Mutating an antibody Fv against a bacterial TNase-like protein

The binder covers a largely helical surface of a bacterial TNase-like domain-containing protein, where charged side chains lie beside nonpolar ones. All structures here are models, and every binding outcome is predicted from them rather than measured.

Target sequence: MDGRGLGAFVERVSDGDTLELVYSLEFGIVRRARARLIGVDTAETFGRAPGSTERVDGERQAAFVRDWVAAGVTPPRQAWPFVALVHGADKYGRDLVDLVRVRDGRSLVADLVAAFPSVAQGARLAGSG

Starting Fv: VH: QVQLQQSGAELVKPGASVKLSCKASGYFFDDSNYYWVKQRPGQGLEWIGEIFPSKGYTNFNEKFKSKATLTVDKSSSTAYMQLSSLTSEDSAVYYCTRSVGFDYWGQGTLVTVSA VL: DIQMTQSPASLSVSVGETVTITCRASENINNQVAWYQQKQGKSPQLLVYAASTLGDGVPSRFSGSGSGTQYSLKINSLQSEDFGSYYCQHWKSSPLTFGGGTKLEIK

This is the structural model for those sequences.
């Protein structure tokens, strides 16, 4: 935990581990970023056959993340309903993050892994080959 | 504020088809996945299948694959289930629900198949 | 298909007692399990998801536990409104099967 936290809101959930965020920076500056959830790898939906195990898993995981995000923005609304904990960037220029939901202090990474343990990096090696 | 409002009770004859609706409100329809569950009188719960509204893909319990057809209408925020070739075994309450860990359920639609 | 064997099928208890309902999965479901309460004539309602996470607004007298193939729902200090049927369900893989249910009745 690097401890750097930025006020954030979510513009889009692209899939279960990939989001488009807006951070609040000092002096009224905002920054848009592509972000990847740290320590997880959700199942892939792009290019997968309908009904395949990978596609079904990916759709369920993405819906969980979207519902989790939506729960953070219920009234009373805040300008920055999340804190983004930024842990650097990956080789594709995406920020490596966790989101903490301001209304209840819950971690997105922790909640996602609790509901779908297979998304934790390392856990999938036993099942994926 | 999250609500799933289901269509009213149906009394239908064997061999007919029926289309049940489940209207979502209080959130963006495309953010969730939708699931259908069957419960015969005095009995347990059976998962029928699911639909992913972003692309309309479906996934079924094999037991119901030839019985049920799932669709969505994004413009009305409504999920649909059509049941075909009805028999008395299809007499049940049918629930719609959303996302795994089914946090919200519709009130159920009673379907009675009677000659 | 993953089978969910729920026990007991029914239970007669008094208000104020502590109740434990169990659910055994035929294979490891990695805590991907929920518990639902269904009162007579009503829709099921979520109590617990991901084995131990309490649903919004669910009284703290309910708790879930377990891992692997063995899971439990516990109700401490049973209240009169807790009588009804209880179901476990997994989402480890398709189909998303339910346990057979536990009917909780007043003694």
């Amino acid at each position: 935990m690097d401890g750097r936290g930025l006020g954030a809101f979510v513009e889009r959930v692209s899939d279960g581990d990939t989001l488009e965020l807006v951070y609040s920076l000092e002096f009224g500056i905002v920054r848009r970023a592509r972000a990847r959830l740290i320590g997880v790898d959700t199942a892939e939906t792009f290019g997968r056959a309908p009904g395949s195990t990978e596609r079904v898993d990916g759709e369920r995981q993405a819906a969980f993340v979207r519902d989790w995000v939506a729960a953070g923005v219920t009234p009373p609304r805040q300008a920055w309903p999340f804190v983004a904990l930024v842990h650097g960037a990956d080789k594709y220029g995406r920020d490596l993050v966790d989101l903490v939901r301001v209304r209840d202090g819950r971690s997105l990474v922790a909640d996602l892994v609790a509901a779908f343990p297979s998304v934790a990096q390392g856990a999938r090696l036993a099942g994926s080959g | 504020q999250v609500q799933l409002q289901q269509s009213g009770a149906e009394l239908v004859k064997p061999g007919a088809s029926v289309k049940l609706s489940c209207k979502a409100s209080g959130y963006f329809f495309d953010d969730s996945n939708y699931y259908w569950v069957k419960q015969r009188p005095g009995q347990g719960l059976e998962w029928i299948g699911e639909i992913f509204p972003s692309k309309g893909y479906t996934n079924f319990n094999e037991k119901f694959k030839s019985k049920a057809t799932l669709t969505v209408d994004k413009s009305s925020s409504t999920a649909y289930m059509q049941l075909s070739s009805l028999t008395s075994e299809d007499s049940a309450v049918y629930y719609c629900t959303r996302s795994v860990g089914f946090d919200y359920w519709g009130q159920g639609t009673l379907v009675t198949v009677s000659a | 298909d993953i089978q969910m064997t729920q026990s007991p099928a029914s239970l007669s208890v008094s208000v104020g007692e502590t109740v434990t309902i169990t659910c055994r999965a035929s294979e490891n479901i990695n805590n991907q399990v929920a518990w639902y309460q269904q009162k007579q004539g009503k829709s099921p309602q979520l109590l617990v998801y991901a084995a131990s996470t309490l649903g919004d607004g669910v009284p703290s007298r309910f708790s879930g536990s377990g891992s692997g193939t063995q899971y439990s729902l516990k109700i401490n200090s049973l209240q009169s409104e807790d009588f009804g049927s209880y179901y476990c369900q997994h989402w480890k893989s398709s189909p998303l099967t339910f346990g057979g249910g536990t009917k909780l009745e007043i003694k």

Binder residues are marked HC (heavy chain) or LC (light chain) and numbered sequentially along each chain; unmarked residues belong to the target. At the outset, HC loops lie along the helix bearing R60, A63 and D67, while LC loops cover A114 to P117. Each variant is compared with the template, the best design so far.

1. In our computational screen, HC F52R is predicted to strengthen binding. The phenylalanine in CDR-H2 rests against V56 and E59, whereas the arginine forms a salt bridge with E59. Pairing that acid apparently outweighs the nearby positive charge of R66 and the loss of two contacts, HC N59 with V56 and LC S94 with R60. This variant becomes the template.

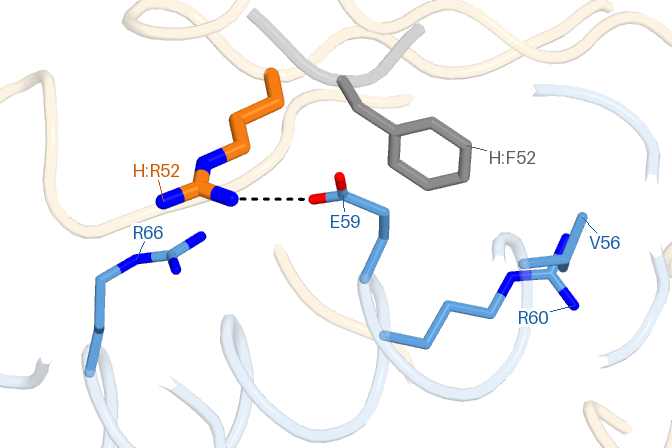
HC F52R near V56, E59, R60 and R66, with the old side chain gray, the new one orange and target residues blue. In every panel, a dashed line is a polar contact in that particular model; only those that persist from model to model count as bonds in the text.

2. Were the binder to take on HC Y57V, the expected result would be a large loss of binding. This CDR-H2 tyrosine lies against P50, R55 and E59, a span that valine is probably too short to cover. The variant cannot be placed reliably on the target and is discarded.

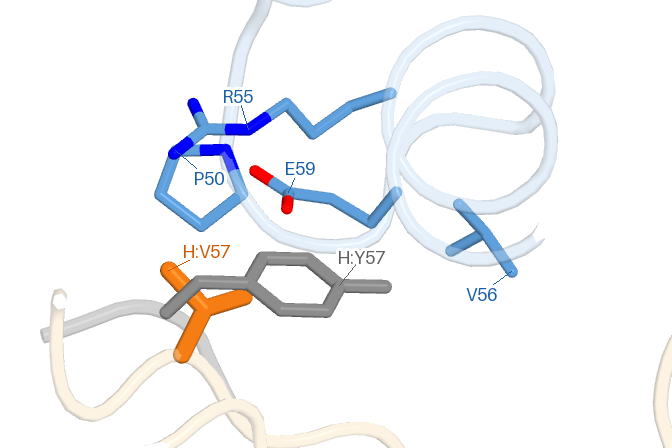
HC Y57V with P50, R55, V56 and E59.

3. If HC S99T is engineered into this binder, the target is predicted to find it a much looser partner. The CDR-H3 serine hydrogen-bonds to D67. Threonine keeps the hydroxyl, yet no dependable pose emerges, suggesting that its extra methyl crowds the site or distorts the loop. Serine stays.

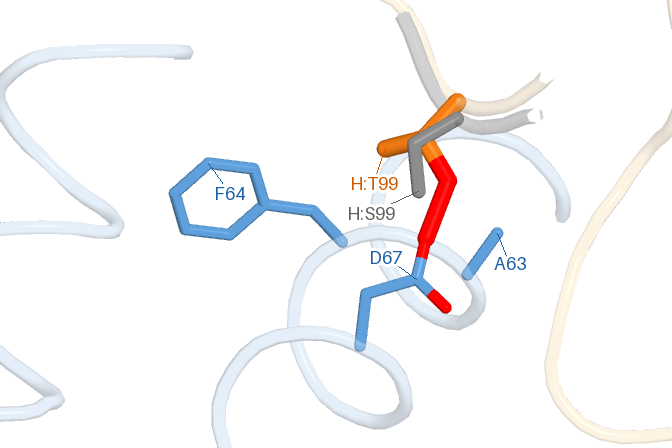
HC S99T with A63, F64 and D67.

4. Our screen predicts that HC R98H weakens binding. Both side chains only graze D67 from CDR-H3, and LC Y49 even gains a hydrogen bond to R106. The contacts do not explain the decline, although losing a positive charge near an acid may contribute. The template is unchanged.

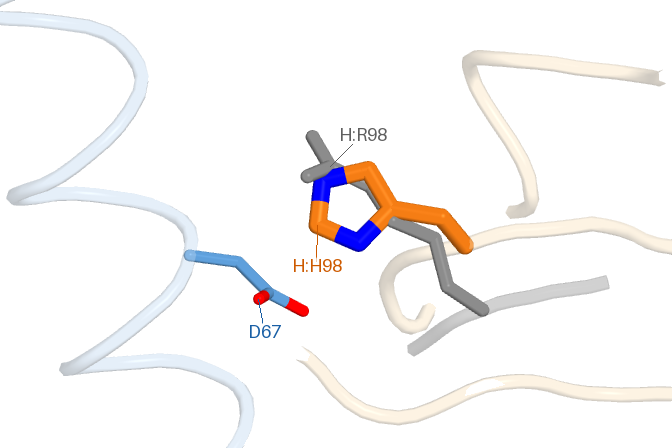
HC R98H beside D67.

5. Were the binder to carry HC D31G/LC S93D, the predicted result would be a loss of binding. In CDR-H1, HC D31 leans on R66 and hydrogen-bonds to it through the backbone; glycine merely brushes A63 and R66. In CDR-L3, the backbone hydrogen bond from LC S93 to R60 gives way to glancing contacts with T53 and R60. New contacts, including HC Y27 with R77, seem not to compensate. Neither mutation can be blamed individually, and both are dropped.

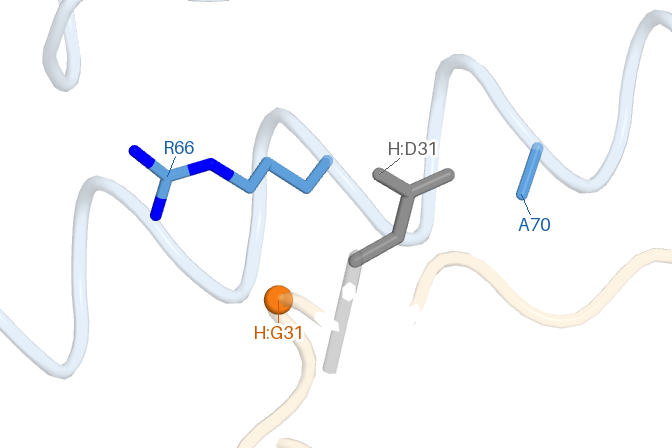
HC D31G with R66 and A70.

6. With LC Y49S engineered in, the target is expected to find the binder an essentially unchanged partner. Neither residue at this framework position makes a lasting target contact, which probably explains the tolerance. The template keeps its tyrosine.

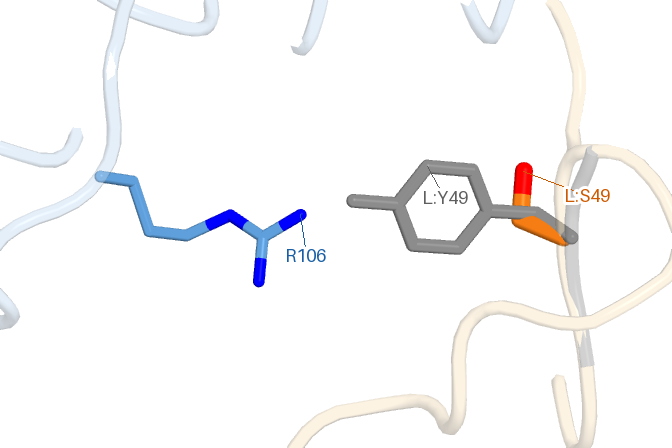
LC Y49S near R106.

7. In the screen, HC N33D is predicted to weaken binding sharply. The CDR-H1 asparagine sits against A63 and hydrogen-bonds to R66 and the backbone of E59. Aspartate has a similar shape but cannot donate a hydrogen bond to a backbone carbonyl, and it brings negative charge toward E59. Either could explain why the model finds no convincing pose. Asparagine is retained.

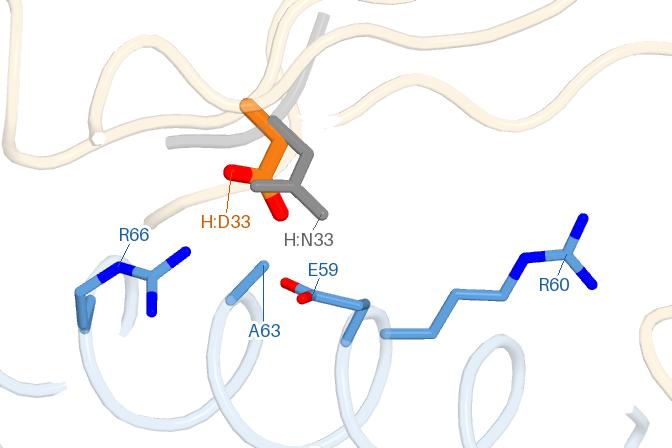
HC N33D laid onto the template's pose, with E59, R60, A63 and R66.

8. Were the binder to take on HC D31K/LC Y49R, the computed result would be little or no change in binding. Lysine preserves both the packing and the backbone hydrogen bond to R66, suggesting that these contacts do not require an acid. The LC arginine reaches F64, where tyrosine had no stable contact, and HC R98 settles against D67. With no net gain, the pair is not adopted.

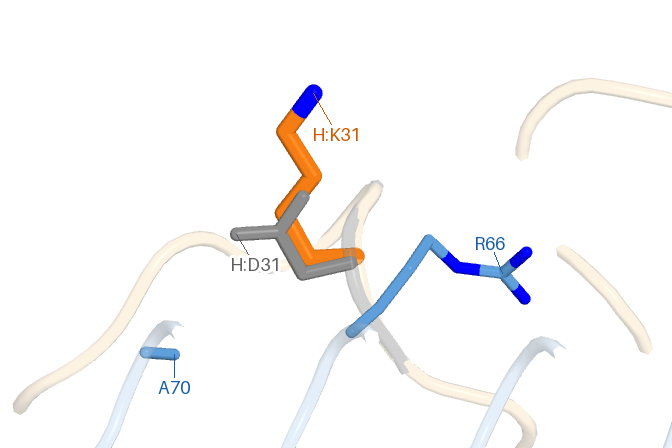
HC D31K with R66 and A70.

9. If HC E50V is introduced, the target is predicted to find the binder a far looser partner. The CDR-H2 glutamate forms a salt bridge with R60, which valine cannot replace. No reliable pose remains, implying that this charge pair anchors the complex. Glutamate stays.

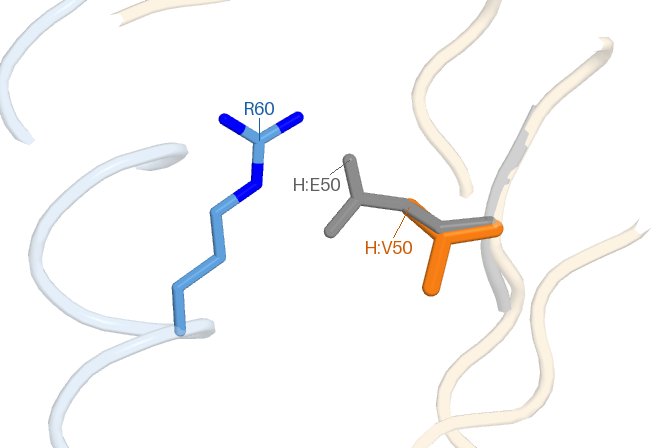
HC E50V laid onto the template's pose, beside R60.

10. Our screen predicts that HC R52Q/N59S greatly weakens binding. Neutral glutamine gives up the salt bridge and scarcely reaches E59. At HC 59, also in CDR-H2, both asparagine and serine only skim V56 and R60. LC S94 regains its hydrogen bond to R60. The lost charge pair is the likelier cause, though the mutations are not separated, and both are rejected.

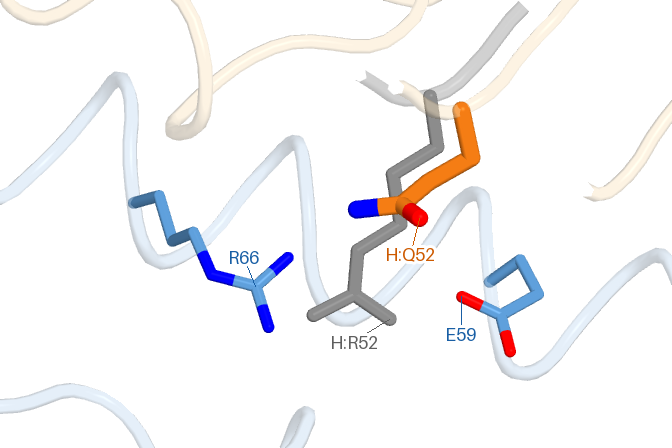
HC R52Q with E59 and R66.

11. Were the binder to acquire HC S32R, the predicted result would be an improvement in binding. In CDR-H1, the serine's hydrogen bond to D67 becomes a salt bridge. HC R98 and the backbone of HC S99 also engage D67, and HC E50 packs against R60, although HC D31 loses its hold on R66. Better complementing of D67 plausibly explains the gain. The template now carries HC F52R/S32R.

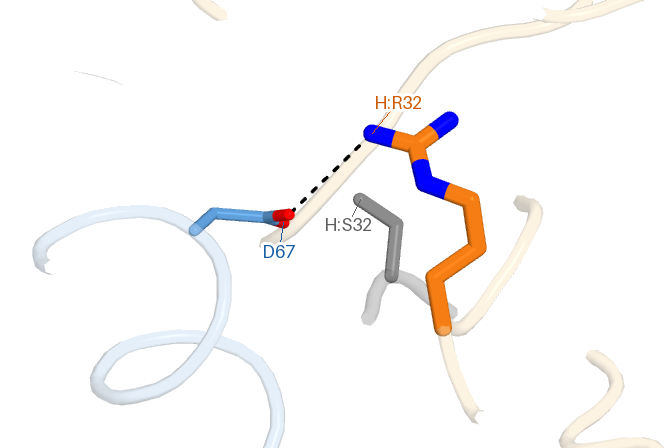
HC S32R beside D67.

12. If HC Y57V is engineered into this template, the target is expected to find it a much looser partner. Tyrosine covers R55 and E59, but valine reaches only E59. Around R60, the HC E50 packing and LC S93 backbone bond disappear, while LC S94 gains a hydrogen bond and HC N59 meets V56. The ring seems to support this pose, and it is kept.

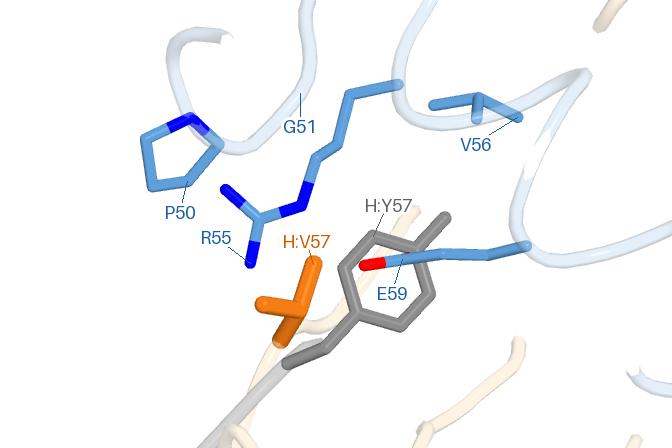
HC Y57V with P50, G51, R55, V56 and E59.

13. In our screen, the reversion HC R52F is predicted to weaken binding markedly. Phenylalanine lies against E59 and R60 but cannot form the salt bridge, and HC F29 loses contact with V13, R66 and V69. Gains elsewhere, including a salt bridge from HC R98 to D67, apparently fall short. Arginine remains, consistent with variant 1.

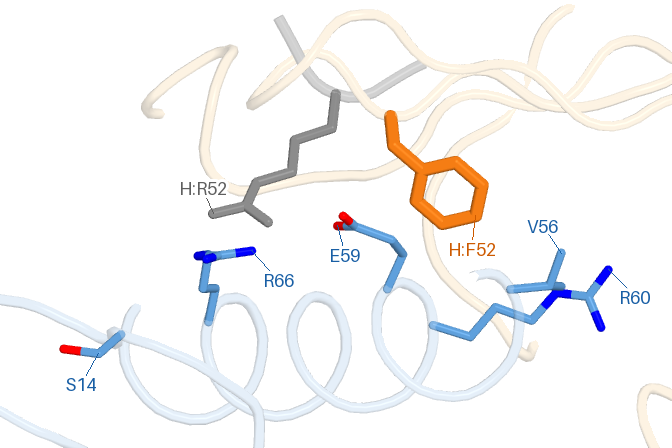
HC R52F with S14, V56, E59, R60 and R66.

14. Were the binder to take on HC Y57V/G101I, the modeled result would be an improvement in binding. Valine gives up the tyrosine's contacts with R55 and E59, while isoleucine in CDR-H3 packs against F64, where glycine made no lasting contact. The pose shifts: HC D31 and HC R32 reach A70, and HC F29 leaves V13, R66 and V69. Since HC Y57V alone fares badly on the same template, the new hydrophobic contact probably drives the gain, although HC G101I is not tested alone. Both mutations enter the template.

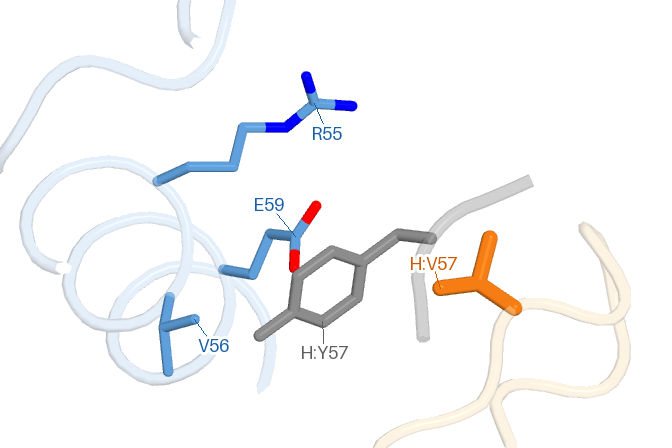
HC Y57V with R55, V56 and E59.

15. If HC R52F/S99G is engineered in, the target is predicted to find the binder a far looser partner. In the template, HC R52 now lies against R66 despite their like charges; phenylalanine contacts E59 instead. Glycine largely gives up the serine's packing against D67. The pose shifts again, losing the A70 contacts and the backbone hydrogen bond from HC V100 to D67, though HC R98 pairs with D67 and HC V100 meets F116. Either mutation could be responsible, and neither is kept.

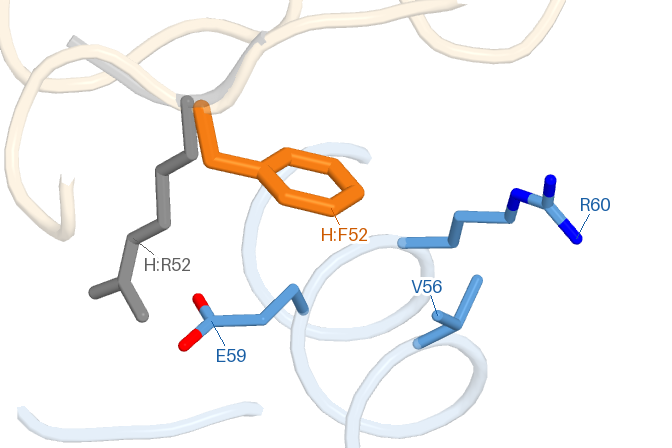
HC R52F with V56, E59 and R60, the old binder laid onto the new pose.

The best design is variant 14, carrying HC S32R/F52R/Y57V/G101I. Its interface is modeled with confidence, and it is predicted to bind far better than the starting Fv.

Final Fv: VH: QVQLQQSGAELVKPGASVKLSCKASGYFFDDRNYYWVKQRPGQGLEWIGEIRPSKGVTNFNEKFKSKATLTVDKSSSTAYMQLSSLTSEDSAVYYCTRSVIFDYWGQGTLVTVSA VL: DIQMTQSPASLSVSVGETVTITCRASENINNQVAWYQQKQGKSPQLLVYAASTLGDGVPSRFSGSGSGTQYSLKINSLQSEDFGSYYCQHWKSSPLTFGGGTKLEIK

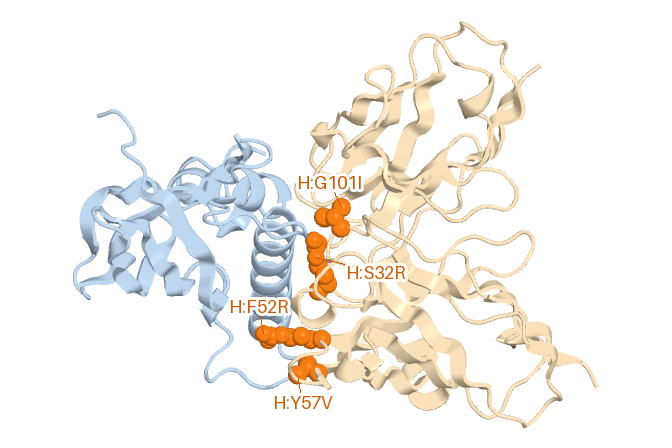
The final complex, with the target pale blue, the binder pale orange and side chains that differ from the start as orange spheres.

The predictions favor a binder that complements the charges of the central helix and covers the nonpolar surface beside it. R60 calls for an acid at HC 50, supported by a hydrogen bond from LC S94. Around D67, the models prefer arginine at HC 32 and a small serine at HC 99, with the HC V100 backbone supplying a hydrogen bond. Arginine is also favored at HC 52, although both introduced arginines make packing contacts rather than salt bridges in the final pose. F64 suits aliphatic side chains at HC 100 and 101, while LC W91 covers R60, A115 and F116.

The predictions argue against aspartate at HC 33, valine at HC 50, histidine at HC 98, threonine at HC 99 and phenylalanine at HC 52. They also disfavor shortening HC Y57 on its own: valine is tolerated there only alongside HC G101I, in the shifted pose.